The target is an SGNH hydrolase-type esterase domain-containing protein from Bacillota.

Target sequence: MKIICFGDSNTWGYDPRSYLGERYPKDVRWTGLLSALPRLEVVNCGVNGRTIPNTPARVSAACAELGRYLPADVLLVMLGGNDLLCSPDFRAENVAERMERFLRDALPRLEPGRTLLVSPPPMRPGAWVDEERLITESARLGECLARTAEVLGLEFADAAAWAPGLCFDGVHLDEAGHRAVFEGVRRALGL

Starting nanobody, numbered sequentially along the chain: EVQLVESGGGLVQAGGSLRLSCAASGSLPIRNVMGWYRQAPGKQRVVVASISTSGRTLYSNSVKGRFTISRDNAKNTVYLQMNSLKPEDTAVYYCWLSNTPTLNYWGQGTQVTVSS

The two are predicted to dock like this:
């Protein structure tokens, strides 16, 4: 089974405790834990700071990136947190609208065997999460993205249900959070 | 590009006080977070305190009530007032600035040594 994980810094495995913005080791980050399962190939397409591709050029660039690893049995998409962080007026509905537009355009080009949409971990108070909108709207992403998955006929999982631990910044998974996401993704995929 | 220059470290006896300062220079976004991390010998770098441009503060539990973080937005300078210092506070203190959650800048560090 081949899984492509398309995501942001929480997929890349960014460790905000590191001196130089380093990456959690492969045996700590959830994609690496997943790749240790028998007969599983995991392609980590996480990029620090990634938002949902929202222009024709950005959609095409994302499809070219992912296309290098096709065919794939599963495309896993976990994005939306940076859309809230980078756009000061954004609500969960705005993120879900971007996701629907992106997936309607990208999925026919990529043709993965399955698509799993994962709502990202909700933000908590922390060094980068000091306004109510980020907490409130990230907590609402699960319900809005679940509707997006339903409309598009996709599999869905909500990382909020896994209660993943976060670092001091209120945004990035800690080591226990990476393990919680691994366990949740494994269950969602029936592995 | 952003540069961070720390000052104010040194040797102090337990129960004493120090004040660290860190000046940021370069092209800074209007909204950012500044703060301090510390690294004791053989330990991982851990957060001490942070302050946003709006003045919101966070402290690690080990320093609450003893340390106070403040900033001067006009000078892009962050301060850490460290009172009631303990030998356990001995570490290299790093100034830290975050202009996005995944774009961080670090100072070279300043040594704080608390003798018993």
């Amino acid at each position: 089974m081949k899984i492509i994980c398309f995501g942001d810094s929480n997929t890349w495995g960014y460790d905000p405790r590191s001196y130089l913005g380093e990456r959690y080791p492969k045996d700590v980050r959830w994609t690496g834990l997943l790749s240790a399962l028998p007969r599983l190939e995991v392609v980590n397409c996480g990029v620090n700071g990634r938002t949902i591709p929202n222009t024709p050029a950005r959609v095409s660039a994302a499809c070219a990136e992912l296309g290098r690893y096709l065919p794939a049995d599963v495309l896993l998409v976990m994005l939306g947190g940076n859309d809230l962080l980078c756009s000061p007026d954004f609500r969960a509905e705005n993120v879900a609208e971007r996701m629907e537009r992106f997936l309607r355009d990208a999925l026919p080009r990529l043709e993965p065997g399955r698509t799993l949409l994962v709502s990202p971990p909700p933000m908590r108070p922390g060094a980068w999460v000091d306004e109510e909108r980020l907490i409130t709207e990230s907590a609402r992403l699960g319900e809005c993205l679940a509707r997006t998955a339903e409309v598009l006929g996709l599999e869905f999982a909500d990382a909020a249900a896994w209660a993943p631990g976060l670092c001091f910044d209120g945004v990035h998974l800690d080591e226990a959070g990476h393990r919680a996401v691994f366990e949740g993704v494994r269950r969602a995929l029936g592995l | 590009e952003v540069q961070l220059v720390e000052s104010g470290g040194g040797l102090v006896q337990a129960g004493g006080s120090l004040r660290l300062s860190c000046a940021a220079s370069g092209s800074l976004p209007i909204r950012n977070v500044m703060g301090w991390y510390r690294q004791a010998p053989g330990k991982q770098r851990v957060v001490v305190a942070s302050i946003s441009t709006s003045g919101r503060t966070l402290y690690s539990n080990s320093v609450k009530g003893r340390f106070t973080i403040s900033r001067d937005n006009a000078k892009n300078t962050v301060y850490l007032q460290m009172n009631s210092l303990k030998p356990e506070d001995t570490a290299v203190y790093y100034c830290w600035l975050s202009n996005t959650p995944t774009l961080n800048y670090w100072g070279q560090g300043t040594q704080v040594t608390v003798s018993s």

Every structure and outcome here is a computed prediction, not a laboratory measurement.

## Design 1: Asn104 to Leu

In the binder's CDR3 loop, Asn104 hydrogen-bonds to target Tyr14. What happens with leucine there?

Result: The design is predicted to bind worse than the start, which remains the running best. No reliable pose emerges, but leucine's side chain cannot form that hydrogen bond, a likely cost.

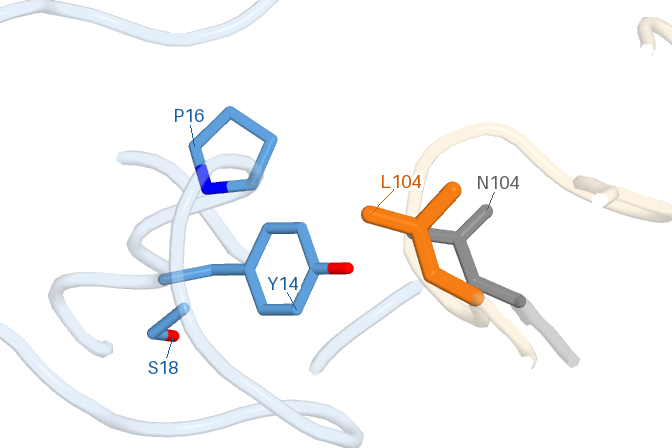
Asn104 to Leu, with the old side chain gray, the new one orange, and target Tyr14, Pro16 and Ser18 blue. Throughout, dashed lines are the polar contacts of just the one model drawn; the description keeps to bonds found in a majority of the models.

## Design 2: Ser98 to Glu

CDR3's Ser98 rests against target Trp128 and hydrogen-bonds to it. How does glutamate compare?

Result: It scores below the running best, and its placement is uncertain. A longer, charged side chain may fit poorly beside the tryptophan ring.

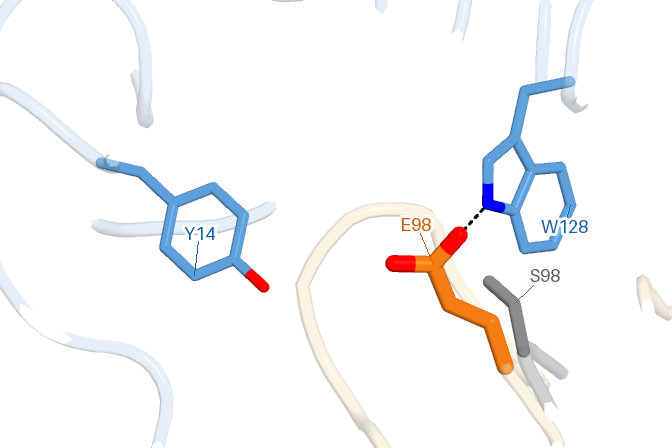
Ser98 to Glu, with target Tyr14 and Trp128.

## Design 3: Asn104 to Val

What if valine replaces binder Asn104, the hydrogen-bond partner of target Tyr14?

Result: The predicted effect is negative, with no dependable pose. Two differently shaped nonpolar residues have now lost here, suggesting that the polar group matters.

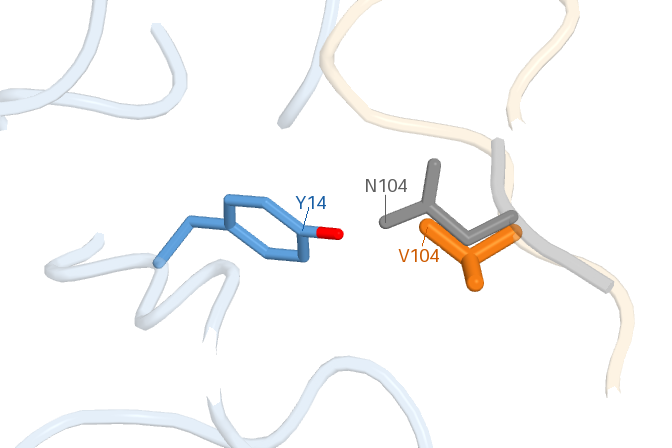
Asn104 to Val, with target Tyr14.

## Design 4: Thr102 to Leu

Thr102 in CDR3 lies against target Tyr14 and Asn48. How does leucine fare?

Result: This replacement is predicted to be deleterious. The complex is too uncertain to read, though this partly polar spot may prefer threonine's small size and hydroxyl.

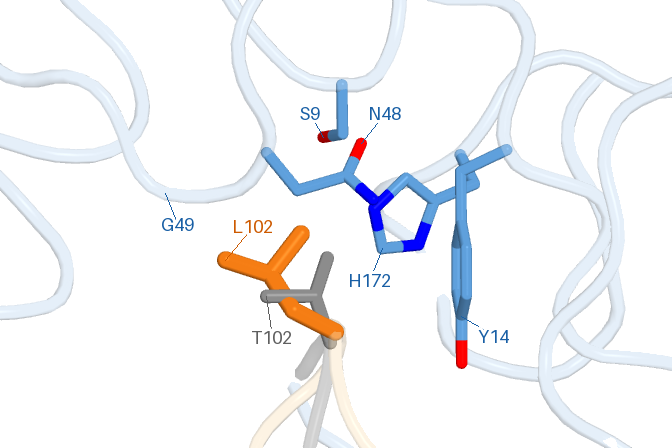
Thr102 to Leu, with target Tyr14, Asn48 and His172.

## Design 5: Ser52 to Arg

In CDR2, Ser52 hydrogen-bonds to target Asp130. What does arginine do here?

Result: The design is predicted to bind worse and cannot be placed confidently. Although its charge complements aspartate, arginine may be too long for a site that serine already reaches.

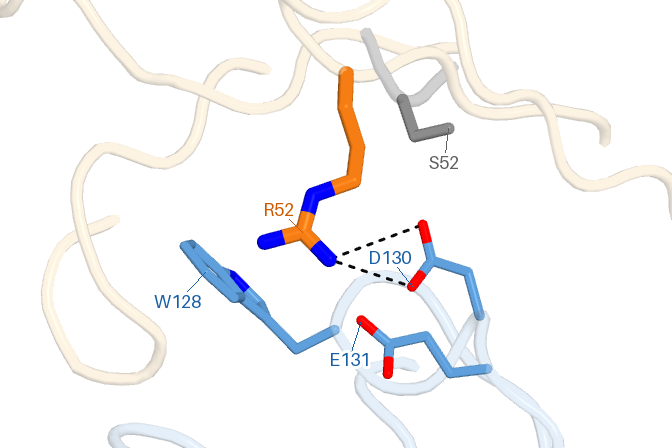
Ser52 to Arg, with target Trp128, Asp130 and Glu131.

## Design 6: Ser50 to Gly

CDR2's Ser50 only grazes target Ala127 and Phe168. Does trimming it to glycine matter?

Result: It scores below the running best, without a trustworthy pose. Such faint contacts explain little; glycine may loosen the binder's backbone.

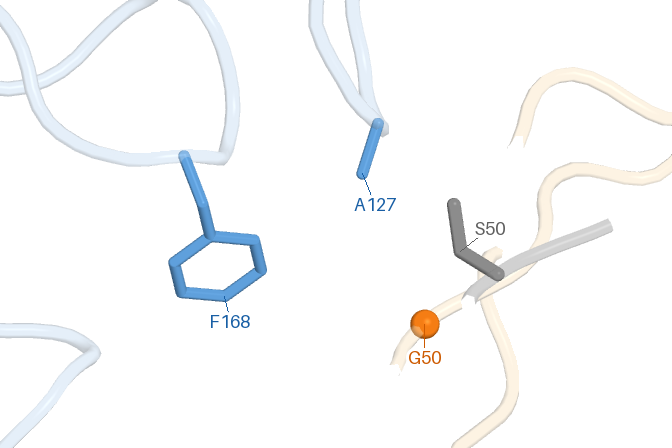
Ser50 to Gly, with target Ala127 and Phe168.

## Design 7: Pro101 to Leu

Pro101 in CDR3 sits against target Trp128. What follows a switch to leucine?

Result: The predicted effect is negative, and the binding geometry is unresolved. Proline's rigid ring may both shape the loop and fit the tryptophan.

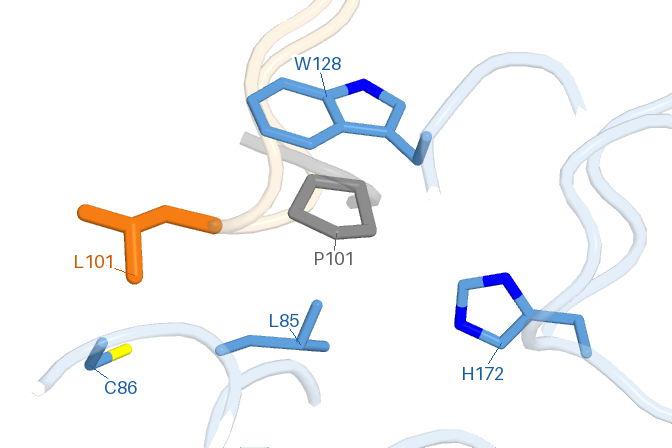
Pro101 to Leu, overlaid on the earlier pose, with target Leu85, Cys86, Trp128 and His172.

## Design 8: Leu58 to Ala

CDR2's Leu58 contacts target Gly126 and Phe168. How does the smaller alanine do?

Result: It is predicted to bind worse, with no clear pose. A lone methyl group probably offers this patch too little nonpolar surface.

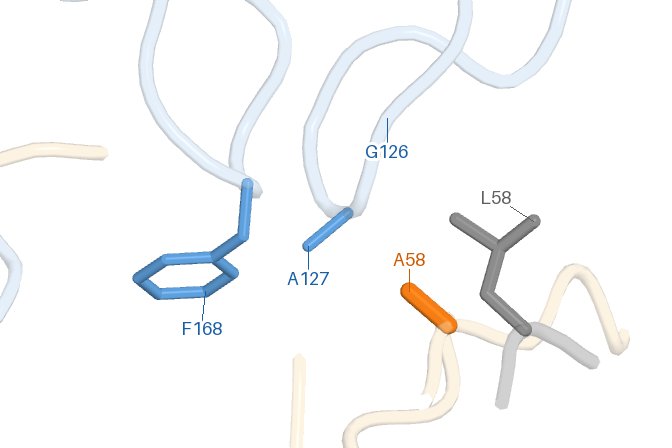
Leu58 to Ala, with target Gly126, Ala127 and Phe168.

## Design 9: Thr100 to Met

Thr100 in CDR3 just brushes target Trp128. What does methionine's longer reach bring?

Result: The replacement is predicted to be deleterious, so the start is still the running best. The pose is uncertain, and threonine's slight contact does not explain the loss.

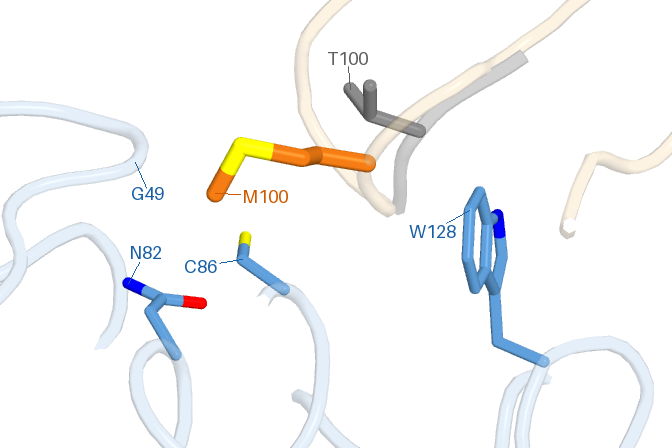
Thr100 to Met, with target Gly49, Asn82, Cys86 and Trp128.

## Design 10: Ser54 to Arg

CDR2's Ser54 makes marginal contact with target Asp130. What does arginine change?

Result: The design is predicted to bind far better and becomes the running best. Arg54 forms a salt bridge with target Glu131. Unlike position 52, this site seems to give a long, positive side chain room to reach the acidic patch.

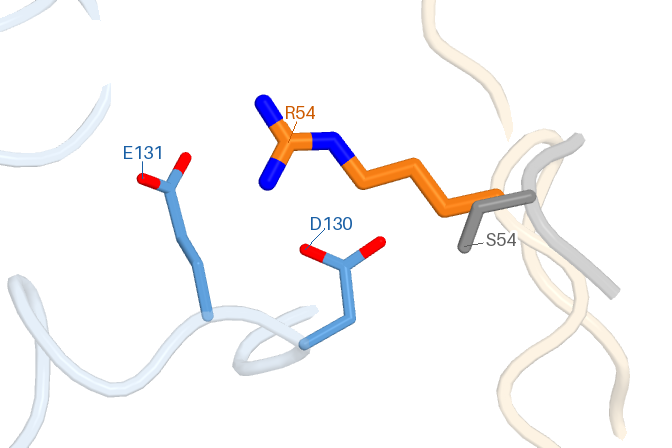
Ser54 to Arg, with target Asp130 and Glu131.

## Design 11: Thr100 to Leu

With Arg54 carried forward, binder Thr100 still only skims target Trp128. How does leucine perform there?

Result: It scores far below the running best and yields no reliable pose. Since methionine also lost, the loop may need a small or polar residue here to hold its shape.

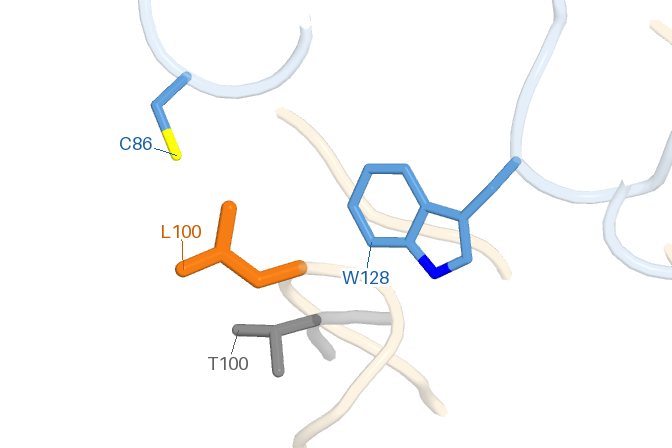
Thr100 to Leu, with target Cys86 and Trp128.

## Design 12: Arg31 to Lys

In the running best, CDR1's Arg31 leans on target Trp128, hydrogen-bonds to its backbone and forms a salt bridge with target Asp130. How does lysine compare?

Result: The replacement is predicted to be neutral, and Arg31 stays. Lysine keeps the packing and the Asp130 bridge, loses the hydrogen bond and adds a bridge to target Glu131, plausibly an even trade.

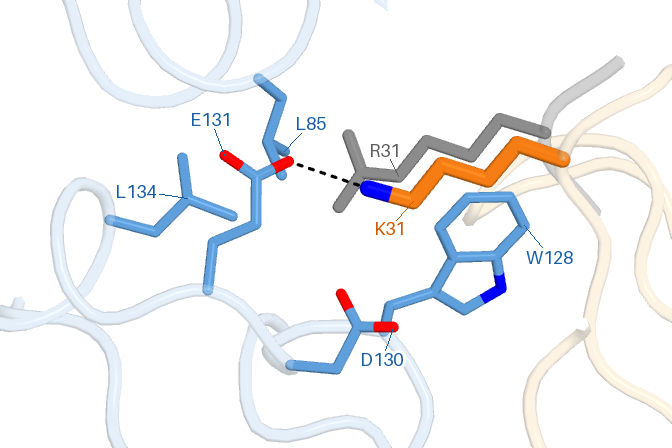
Arg31 to Lys, with target Trp128, Asp130 and Glu131.

## Design 13: Asn99 to Phe

CDR3's Asn99 hardly reaches target Trp128. What effect does phenylalanine have?

Result: The predicted effect is positive, and Phe99 joins the running best. It too scarcely meets Trp128. Elsewhere, binder Arg54 now presses against target Asp130, while binder Arg31 comes near the like-charged target Arg133. Phe99's own contacts do not explain the gain, which may be indirect.

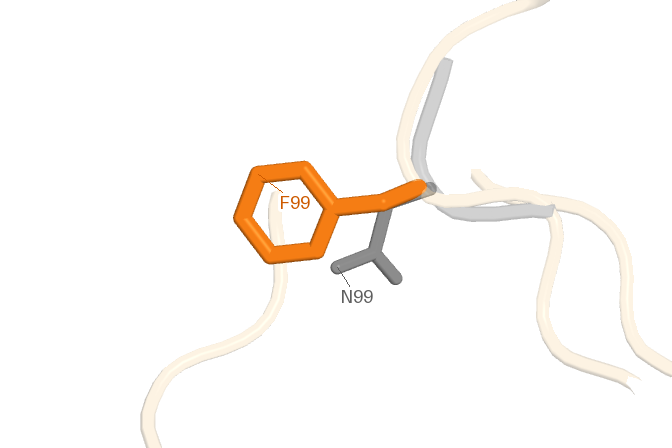
Asn99 to Phe, with no target residue close enough to draw.

## Design 14: Leu58 to Tyr

Binder Leu58 now rests on target Gly126 and Ala127. What happens with tyrosine?

Result: It scores about level with the running best and is not kept. Tyr58 contacts target Phe168 instead. Binder Tyr37, in the framework, gains contact with target Arg17 and Phe168, and binder Arg56 hydrogen-bonds to the backbone of target Val129. These gains may simply offset the lost packing.

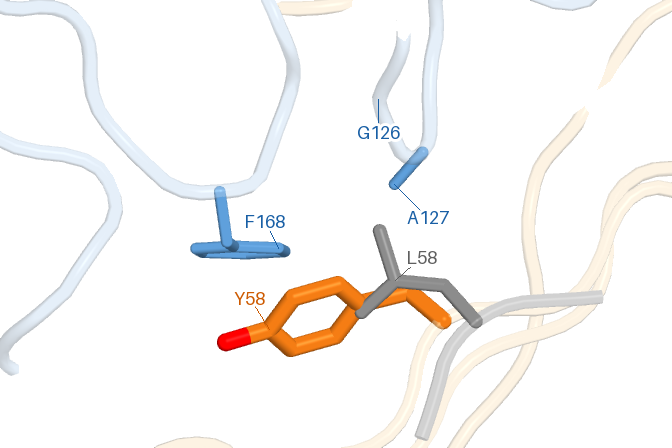
Leu58 to Tyr, with target Gly126, Ala127 and Phe168.

## Design 15: Leu58 to Val

How does valine fare in place of binder Leu58, against target Gly126 and Ala127?

Result: It is predicted to be beneficial and is kept. Val58 retains both contacts, and binder Arg31 no longer sits close to target Arg133. Valine may offer enough bulk, unlike alanine, while allowing a small shift that eases charge repulsion.

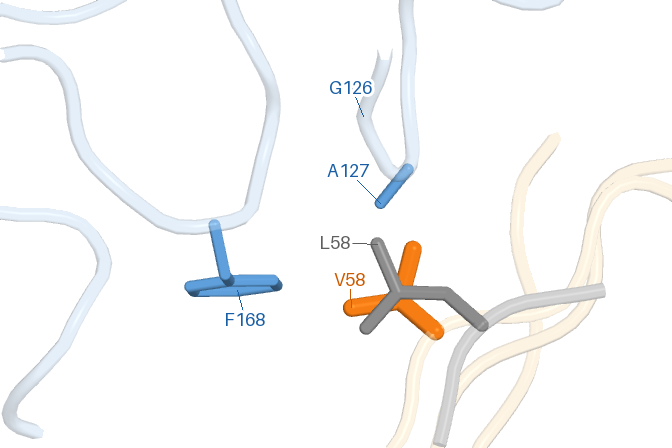
Leu58 to Val, with target Gly126, Ala127 and Phe168.

## What this target wants

The overall best combines Ser54 to Arg, Leu58 to Val and Asn99 to Phe. It is predicted to bind far better than the start, with a confidently modelled interface.

Final sequence: EVQLVESGGGLVQAGGSLRLSCAASGSLPIRNVMGWYRQAPGKQRVVVASISTRGRTVYSNSVKGRFTISRDNAKNTVYLQMNSLKPEDTAVYYCWLSFTPTLNYWGQGTQVTVSS

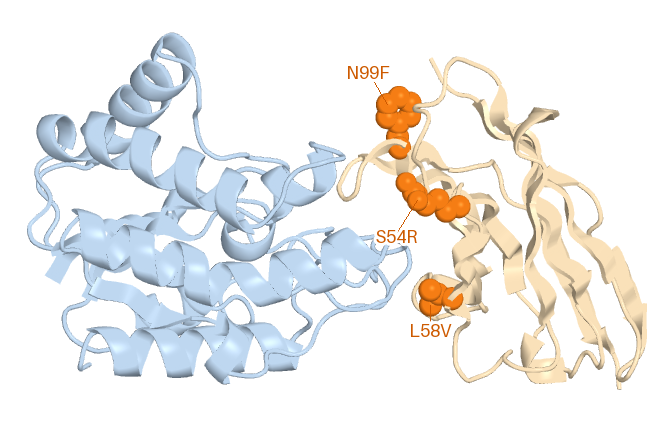
The final complex, target pale blue and binder pale orange, with Arg54, Val58 and Phe99 as orange spheres.

The predictions favor positive side chains at binder positions 31 and 54, facing target Asp130 and Glu131. In the final model, Arg31 holds the salt bridge to Asp130, while Arg54 lies against Asp130 without its earlier Glu131 bridge. At position 52, a short, hydrogen-bonding serine is preferred to arginine.

Target Trp128 is surrounded by binder Arg31, Val33, Ser98 and Pro101, and target Tyr14 meets the polar Thr102 and Asn104. Compact, nonpolar Val58 suits target Gly126 and Ala127, and Phe99 is favored despite little direct contact. The binder's framework also takes part, though it is untested: Val47 and Trp96 meet target Phe168, and Arg45 and Trp106 meet target Tyr19.

The predictions argue against glutamate at binder position 98, larger nonpolar residues at 100 to 102, nonpolar ones at 104, and trimming 50 to glycine or 58 to alanine.